# Reading an antibody interface, one mutation at a time

The target is an HTH domain-containing protein from Flavobacteriales, and the binder is an antibody Fv with a heavy and a light chain, each numbered sequentially.

Target: MDIRIIIRIHNLVHIQQTGSPKSLAENLKLSERMVYHYLNYMKLEMNAPIVYNFKKQSYCYTEDAGFCFVRN

Starting design: VH: QVQLVQSGAELKKPGSSVKVSCKASGYTIYDNPVNWVKQAPGQGLEWIGRINPALGKIHYNQDFKDKATLTVDKSTNTAYMELSSLRSEDTAVYYCARGKNKIVLDWGQGTLVTVSS VL: DIQMTQSPSTLSASVGDRVTITCKASENIVHQVSWYQQKPGKAPKLLIYGAVSLYTGVPSRFSGSGSGTDFTLTISSLQPDDFATYYCGQQLYHPPTFGQGTKVEVK

Here is the predicted structure of the unmutated complex.
Amino acid sequence: MDIRIIIRIHNLVHIQQTGSPKSLAENLKLSERMVYHYLNYMKLEMNAPIVYNFKKQSYCYTEDAGFCFVRN
Amino acid sequence: QVQLVQSGAELKKPGSSVKVSCKASGYTIYDNPVNWVKQAPGQGLEWIGRINPALGKIHYNQDFKDKATLTVDKSTNTAYMELSSLRSEDTAVYYCARGKNKIVLDWGQGTLVTVSS
Amino acid sequence: DIQMTQSPSTLSASVGDRVTITCKASENIVHQVSWYQQKPGKAPKLLIYGAVSLYTGVPSRFSGSGSGTDFTLTISSLQPDDFATYYCGQQLYHPPTFGQGTKVEVK
């Protein structure tokens, strides 16, 4: 998993402008299958509350979500 | 080593109620939704509901809204499903399962509830 | 409610066969489908989530594909442990629903 791709997906989901799975794949220069792997990883491993919204034609967060770095 | 261990089989009379327990180990049940699924003898899978105790949300399949009540006890890391007004068509194996972002993951071993006169 | 229709209902296969099971959703669910394996007297086990992703500990001979309404579970080379009933399920729309199951049995 490339963290740069995850960040790009996050930014698009956050502003509700991913497009359809096909459009997102074209934007990221990935296959649709690879986009699904990224979304699945974000949902399961990163606990991201992502759901596809057909009215907006975008993946959206169902609640507040973001990335942060934790100081040690 | 996520594990869900359910209470044992129950033999019940029509009109009574039953409370099935589902004890989690290897994770904190309070932080993950718990799903409940019915499988009648020789039949497929039917989703009953989901409880997300951290968000204070419970979702029921409309077909079970007046049948099932879902709760979680954080102190014992245990989920419960109570079935009321039992009838013969409630005879089934009932499963609990760990959920995460609407993905059903690990399943308990199942609890057979038999309703007979 | 979203109807999940599996094909075939029963299939007979031999060890080493390539097995393909399909699942059709009554509405577009993008890739929000999971596949489960169940053996008699046992709980279902998650195999594939999000149409394509292998769950932890699942052998690589299992794979998933599809998007929209048409989804496929493939077993590249059937093993003795793979004789079981398989279910697809969707959780995009409320309520979550399952297919009726596909029994894979010894030829």

Structures and outcomes alike are inferred from a structure prediction model's view of the interface; nothing here was measured.

## Light V30A + light V52W

Light Val30, in the first light-chain loop (CDR-L1), rests against target Pro21, Tyr52 and Phe54. Light Val52, in CDR-L2, sits against target Arg33, Tyr36 and His37. One side chain shrinks and the other grows. Is this variant better, worse or a tie?

Worse, by a large predicted margin, so the starting design remains the running best. The model settles on no reliable arrangement, so new contacts can't be read. Alanine may fill too little space, or tryptophan demand too much; the pair doesn't say which.

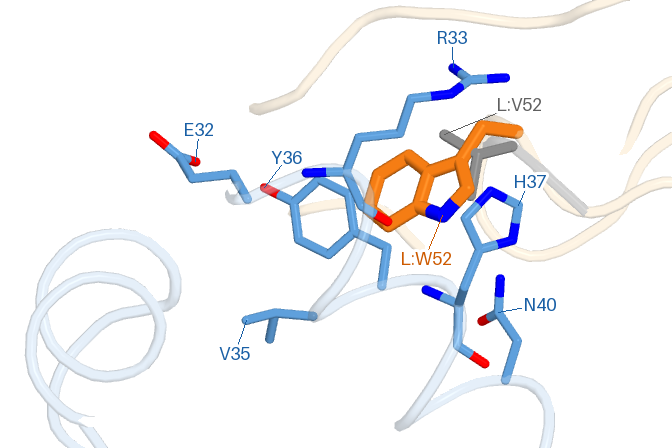
Light V52W, modelled onto the earlier design's pose, with the old side chain gray, the new one orange and target residues including Arg33, Tyr36 and His37 blue. Here and below, any dashes link polar atoms that lie close in one sampled model; the text goes by what most predictions agree on, which may be fewer bonds.

## Heavy N101M + light Y49L

Heavy Asn101, in CDR-H3, hydrogen-bonds to target Asn47 and to the backbone of target Lys43 and Ala48. Light Tyr49, a framework residue, makes a backbone hydrogen bond to target Asn40 and lies against Asn40 and Leu44. Would this variant gain, keep or lose binding?

It is predicted to lose binding, and heavily. The running best is unchanged. Again there is no dependable pose to inspect. Methionine is a poor stand-in for asparagine's polar contacts, which may explain part of the fall, but the change at Tyr49 could contribute just as much.

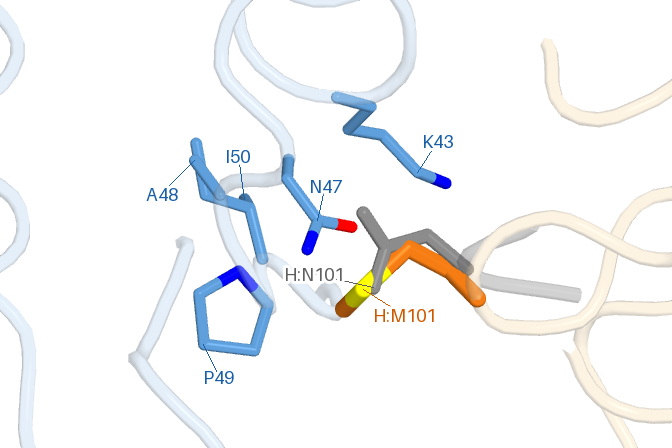
Heavy N101M, modelled onto the earlier design's pose, near target Lys43, Asn47 and Ala48.

## Light S53G

Light Ser53, in CDR-L2, hydrogen-bonds to target His37 and Asn40 and touches Asn40. Glycine removes the side chain altogether. What happens to predicted affinity?

Predicted affinity falls, and the running best stays put. The new interface isn't modelled firmly enough to list contacts. This mutation stands alone, so the loss belongs to it: glycine has no polar side chain with which to replace serine's hydrogen bonds, a likely cause.

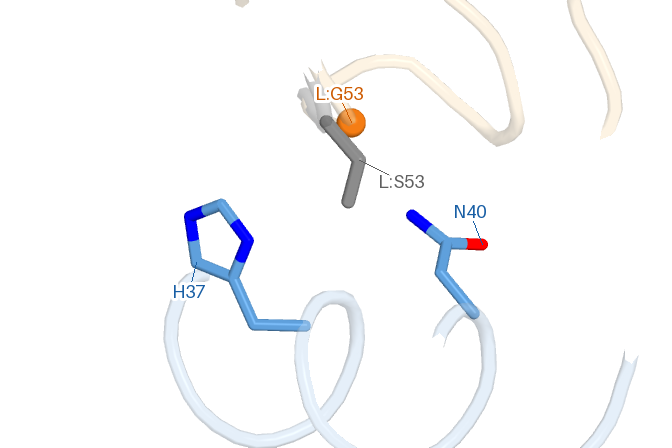
Light S53G beside target His37 and Asn40.

## Light N28Q + light Y49V

Light Asn28, in CDR-L1, touches target Phe54. Light Tyr49 still has its backbone hydrogen bond to target Asn40 and its contacts with Asn40 and Leu44. Glutamine is a longer relative of asparagine; valine is smaller than tyrosine and not aromatic. Good or bad for binding?

Bad, and the predicted drop is large, so neither mutation is carried forward. No trustworthy pose emerges. Losing tyrosine's broad ring is a plausible reason, though N28Q can't be cleared of blame.

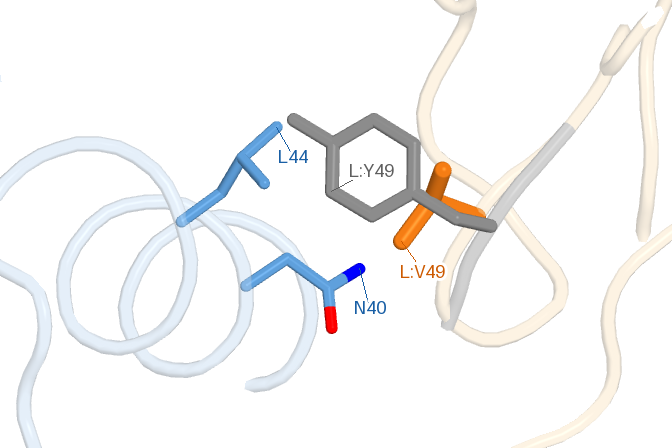
Light Y49V, modelled onto the earlier design's pose, with target Asn40 and Leu44.

## Heavy L105G

Heavy Leu105, in CDR-H3, rests against target Leu44, one greasy side chain on another. Glycine leaves nothing there to make that contact. Is the mutation affinity-enhancing, affinity-reducing or affinity-neutral?

Strongly affinity-reducing, by prediction, and the running best holds its place. The model can't place this variant with confidence. With only one mutation made, the inference is fairly direct: the interface probably needs a hydrophobic side chain against Leu44.

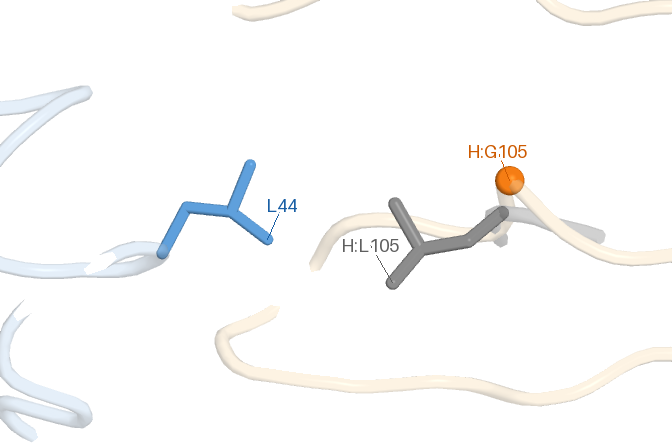
Heavy L105G, modelled onto the earlier design's pose, facing target Leu44.

## Light Q32D + light Q91T

Light Gln32, in CDR-L1, hydrogen-bonds to target Lys43. Light Gln91, in CDR-L3, has no lasting contact with the target. The first mutation brings a negative charge; the second brings a smaller polar side chain. Better, worse or a tie?

Better, and by a large predicted margin: both mutations enter the running best. Asp32 now forms a salt bridge with target Lys43, while Thr91 still has no lasting contact. Elsewhere, light His31 loses its hydrogen bond to target Asn40, and light Ser67 loses its bond to Tyr36. Pairing opposite charges at Lys43 is the likeliest source of the gain, but Q91T was never tested apart.

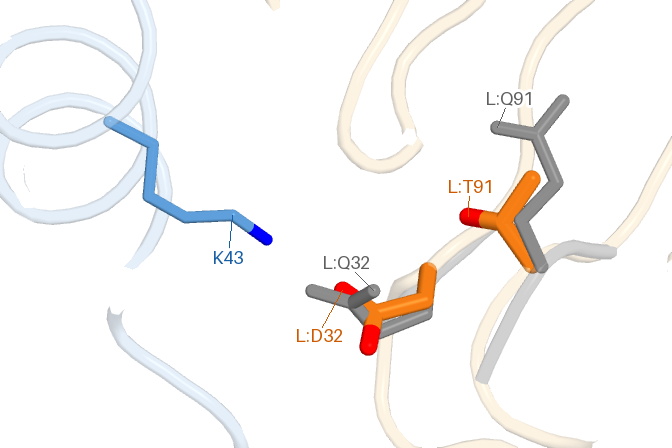
Light Q32D and light Q91T, with target Lys43.

## Heavy L105M

Back to heavy Leu105 and its contact with target Leu44. This time the replacement is methionine, also hydrophobic and of similar size. Does the variant gain, keep or lose binding?

It is expected to keep it, with no clear change, so leucine stays in the running best. Met105 still rests against target Leu44, and heavy Ile103 now touches Leu44 too. Beside the glycine result, this suggests that the position needs hydrophobic bulk more than leucine itself.

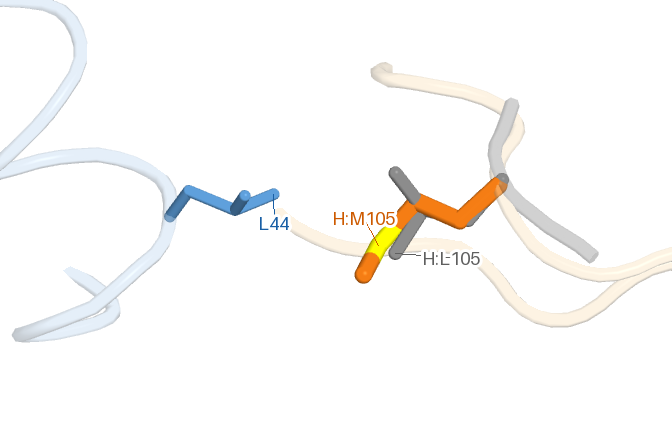
Heavy L105M against target Leu44.

## Light L92Q

Light Leu92, in CDR-L3, sits against target Phe54. Glutamine is similar in length but polar. How does predicted affinity respond?

Predicted affinity rises, and Gln92 joins the running best. Its side chain hydrogen-bonds to the backbone of target Tyr52 while still touching Phe54, and light Tyr93 gains a contact with Phe54. The added polar contact probably accounts for the improvement, since the old one wasn't given up.

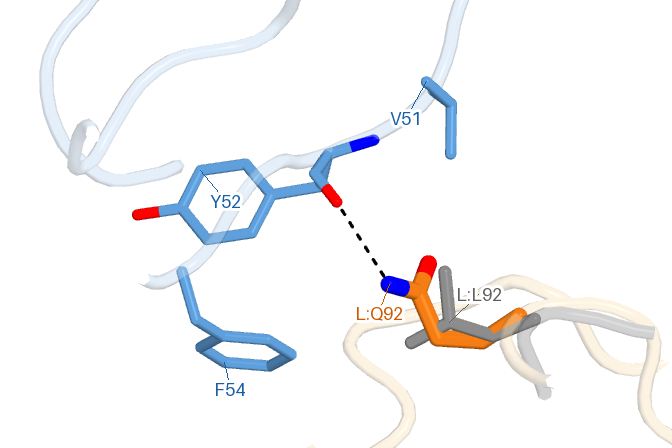
Light L92Q near target Val51, Tyr52 and Phe54.

## Heavy P53A

Heavy Pro53, in CDR-H2, makes no lasting contact with the target. Alanine is smaller. Good or bad for binding?

Neither, according to the prediction: the variant comes out about level, and proline stays in the running best. Ala53 doesn't engage the target either, which fits a position outside the working interface.

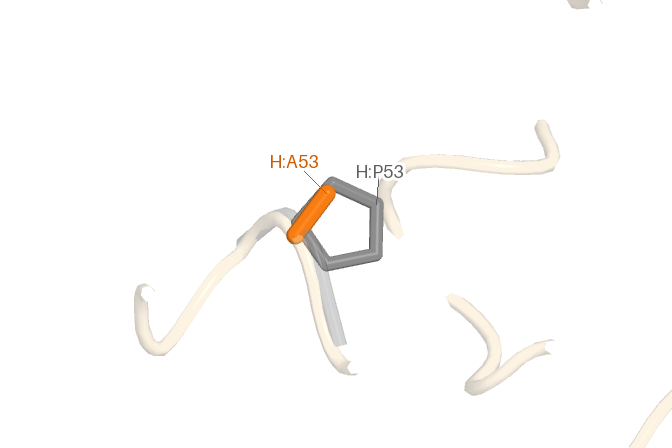
Heavy P53A, with no target residue close enough to be drawn.

## Light Y49K + light Y93H

Light Tyr49 offers its backbone hydrogen bond to target Asn40 and its ring to Asn40 and Leu44. Light Tyr93, in CDR-L3, rests against target Phe54. Lysine is charged and flexible; histidine keeps a ring, but a smaller one. Affinity-enhancing, reducing or neutral?

Affinity-reducing, the model predicts, so both tyrosines remain. Lys49 keeps the backbone bond and touches Leu44, but loses its contact with Asn40. His93 still meets Phe54, while heavy Ile103 lets go of target Lys43. The lost aromatic surface at position 49 may matter most, although the two mutations aren't separated.

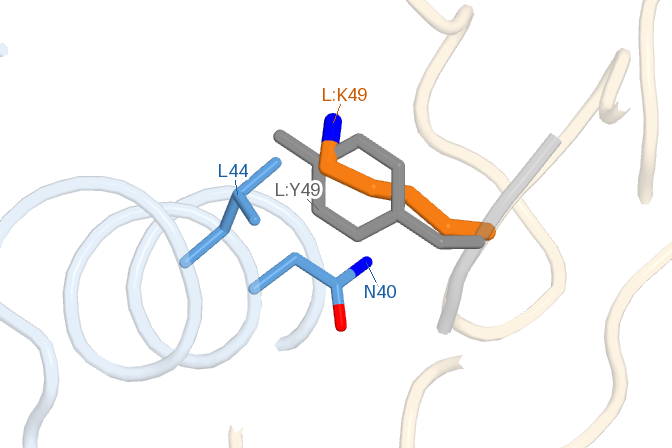
Light Y49K beside target Asn40 and Leu44.

## Heavy A54K + heavy K100R

Heavy Ala54, in CDR-H2, has no lasting contact with the target. Heavy Lys100, in CDR-H3, hydrogen-bonds to the backbone of target Leu44 and touches that residue. Both mutations leave a positively charged side chain. Better, worse or a tie?

Better, by prediction, and both are carried forward. Arg100 keeps the old contacts and adds a hydrogen bond and close contact with target Asn47. Lys54 still reaches nothing lasting, and light Gln92 loses its touch on Phe54. Arginine's larger polar group plausibly brings the benefit, but A54K came along untested on its own.

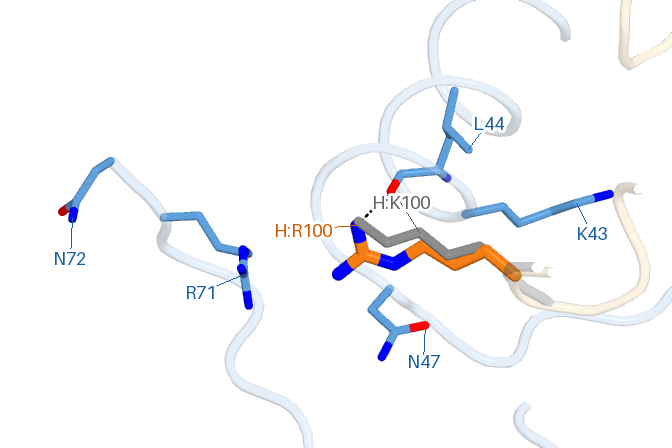
Heavy K100R among target residues including Lys43, Leu44 and Asn47.

## Heavy P53A + light Y93F

Heavy Pro53 is still out of contact. Light Tyr93 lies against target Phe54, and phenylalanine differs from it only by lacking the hydroxyl. Will this variant gain, keep or lose binding?

It will probably keep it: the prediction shows no clear change, and the running best stands. Phe93 retains the contact with target Phe54, light Gln92 touches Phe54 again, and Ala53 remains idle. The aromatic ring at position 93 seems to matter more than the hydroxyl.

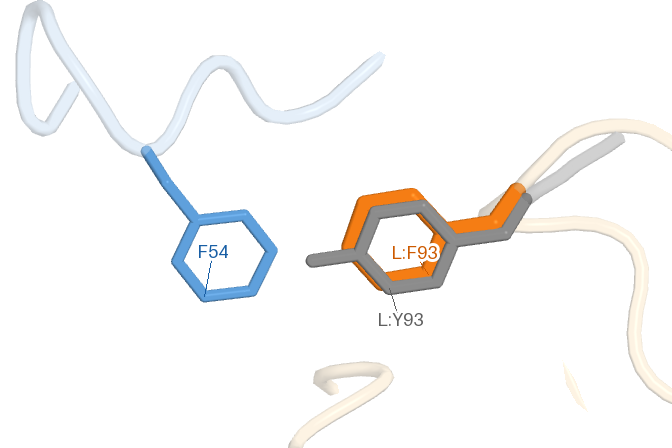
Light Y93F against target Phe54.

## Light Y93F + light H94D

The same change at light Tyr93, which touches target Phe54, now comes with one at its neighbor. Light His94, also in CDR-L3, has no lasting target contact, and aspartate would give it a negative charge. Where does predicted affinity go?

Predicted affinity holds about steady, so neither mutation is adopted. Phe93 keeps its place against Phe54, Gln92 touches Phe54 as well, and Asp94 contacts nothing lasting. A charge that meets no partner would be expected to add little.

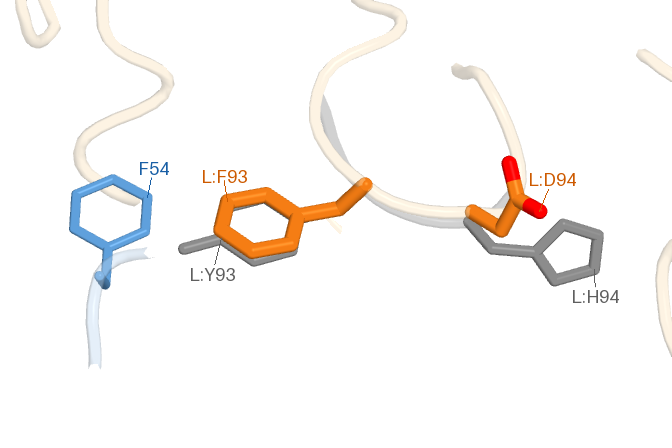
Light Y93F and light H94D near target Phe54.

## Light Y49R + light G50P

Light Tyr49 and light Gly50 are neighbors, and each makes a backbone hydrogen bond to target Asn40; Tyr49 also touches Asn40 and Leu44. Arginine swaps the aromatic ring for a charge, and proline is bulkier than glycine. Good or bad for binding?

Bad, with a large predicted loss, and the running best is untouched. The model finds no convincing pose. Either the missing ring or the extra bulk could be at fault.

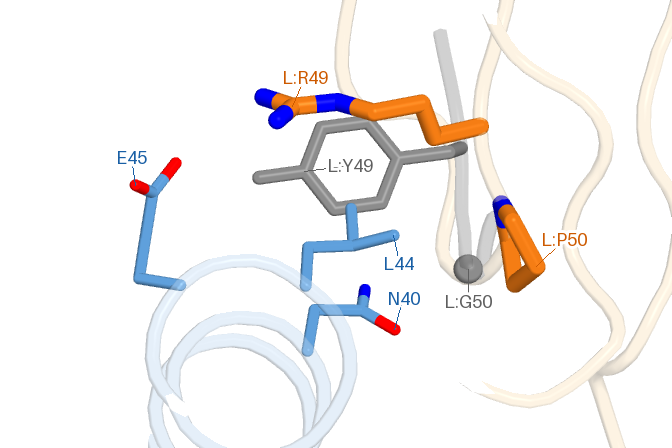
Light Y49R and light G50P, modelled onto the earlier design's pose, with target Asn40, Leu44 and Glu45.

## Light G50F

Light Gly50, in CDR-L2, has only its backbone hydrogen bond to target Asn40. Phenylalanine adds a large aromatic side chain. Affinity-enhancing, reducing or neutral?

Strongly affinity-reducing, on the model's reckoning, so glycine stays. Yet Phe50 keeps the backbone bond and gains contact with target Asn40 and Lys43. The cost appears nearby: light Tyr49 loses its backbone bond to Asn40, light Val52 its contact with Tyr36, and light Ser53 its hydrogen bond to His37. The new bulk probably disturbs these neighbors.

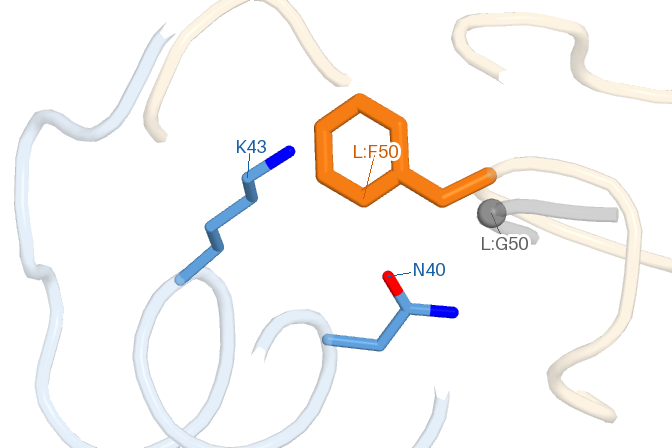
Light G50F with target Asn40 and Lys43.

## Light H31W + light Y49A

Light His31, in CDR-L1, touches target Tyr36 and Tyr59 and hydrogen-bonds to Tyr59. Light Tyr49 has its usual hold on Asn40 and Leu44. One side chain becomes larger, the other much smaller. Better, worse or a tie?

Worse, the prediction says, and both old residues remain. Trp31 touches Tyr36, Lys43 and Tyr59 and hydrogen-bonds to Asn40, but no longer to Tyr59. Ala49 keeps only the backbone bond, and light Tyr55 loses Leu44. The shrunken side chain at position 49 may outweigh tryptophan's new contacts, though the pair leaves this open.

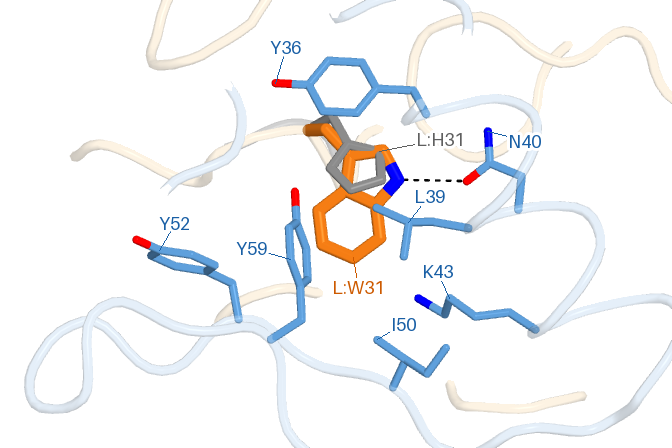
Light H31W among target residues including Tyr36, Asn40, Lys43 and Tyr59.

## Heavy N101Y + light H31P

In the running best, heavy Asn101 hydrogen-bonds to target Asn47 and to the backbone of Lys43, Asn47 and Ala48. Light His31 still serves Tyr36 and Tyr59. Tyrosine is far larger than asparagine, and proline lacks histidine's polar ring. Gain, keep or lose binding?

A large loss is expected, and neither mutation is kept. Tyr101 moves onto target Pro49, Val51 and Thr62 without any of asparagine's hydrogen bonds, and Pro31 touches only Tyr36. Heavy Lys57 gains a salt bridge with target Asp64, evidently not enough to compensate. The missing polar contacts are a likely reason, shared between the two positions.

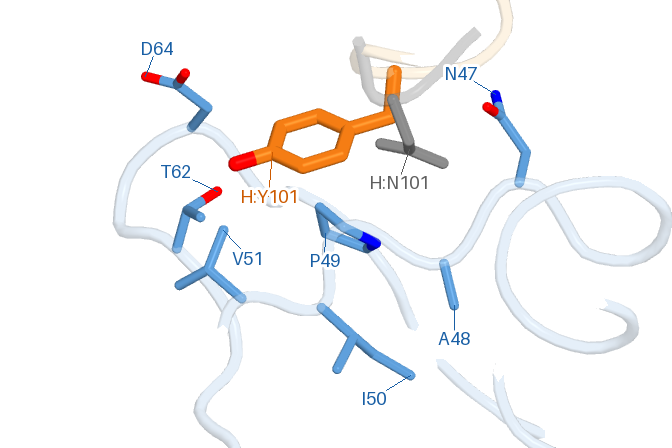
Heavy N101Y near target residues including Pro49, Val51 and Thr62.

## The overall best

The last running best is the overall best, predicted to be far better than the start. It carries light Q32D, Q91T and L92Q with heavy A54K and K100R.

Final design: VH: QVQLVQSGAELKKPGSSVKVSCKASGYTIYDNPVNWVKQAPGQGLEWIGRINPKLGKIHYNQDFKDKATLTVDKSTNTAYMELSSLRSEDTAVYYCARGRNKIVLDWGQGTLVTVSS VL: DIQMTQSPSTLSASVGDRVTITCKASENIVHDVSWYQQKPGKAPKLLIYGAVSLYTGVPSRFSGSGSGTDFTLTISSLQPDDFATYYCGQTQYHPPTFGQGTKVEVK

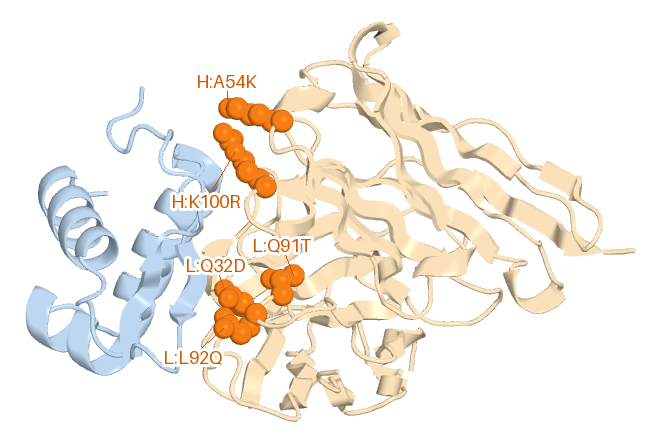
The whole final complex, with the target pale blue, the binder pale orange and the side chains that differ from the start shown as orange spheres.

## What this target wants from a binder

Around target Lys43, Leu44 and Asn47, the predictions favor a negative charge at light 32, a hydrophobic side chain at heavy 105 (leucine or methionine, not glycine) and arginine at heavy 100. Asparagine at heavy 101 looks worth keeping for its hydrogen bonds, though both replacements there came with a second mutation.

Around target Asn40, keep light Ser53 for its polar side chain and light Gly50 for its small size. Keep light Tyr49 too: every variant that replaced it did worse, but always with a partner mutation, so the evidence is strong rather than clean. Light His31 and Val52 also look best left alone, with the same caution.

Around target Tyr52 and Phe54, the predictions favor glutamine at light 92 and an aromatic ring at light 93, where phenylalanine does about as well as tyrosine. Light Val30 and Asn28 were changed only alongside other mutations, so their own worth is unsettled.

Avoid bulk at light 50, and avoid trading away polar contacts merely to fill space. Expect little from positions that don't reach the target, such as heavy 53.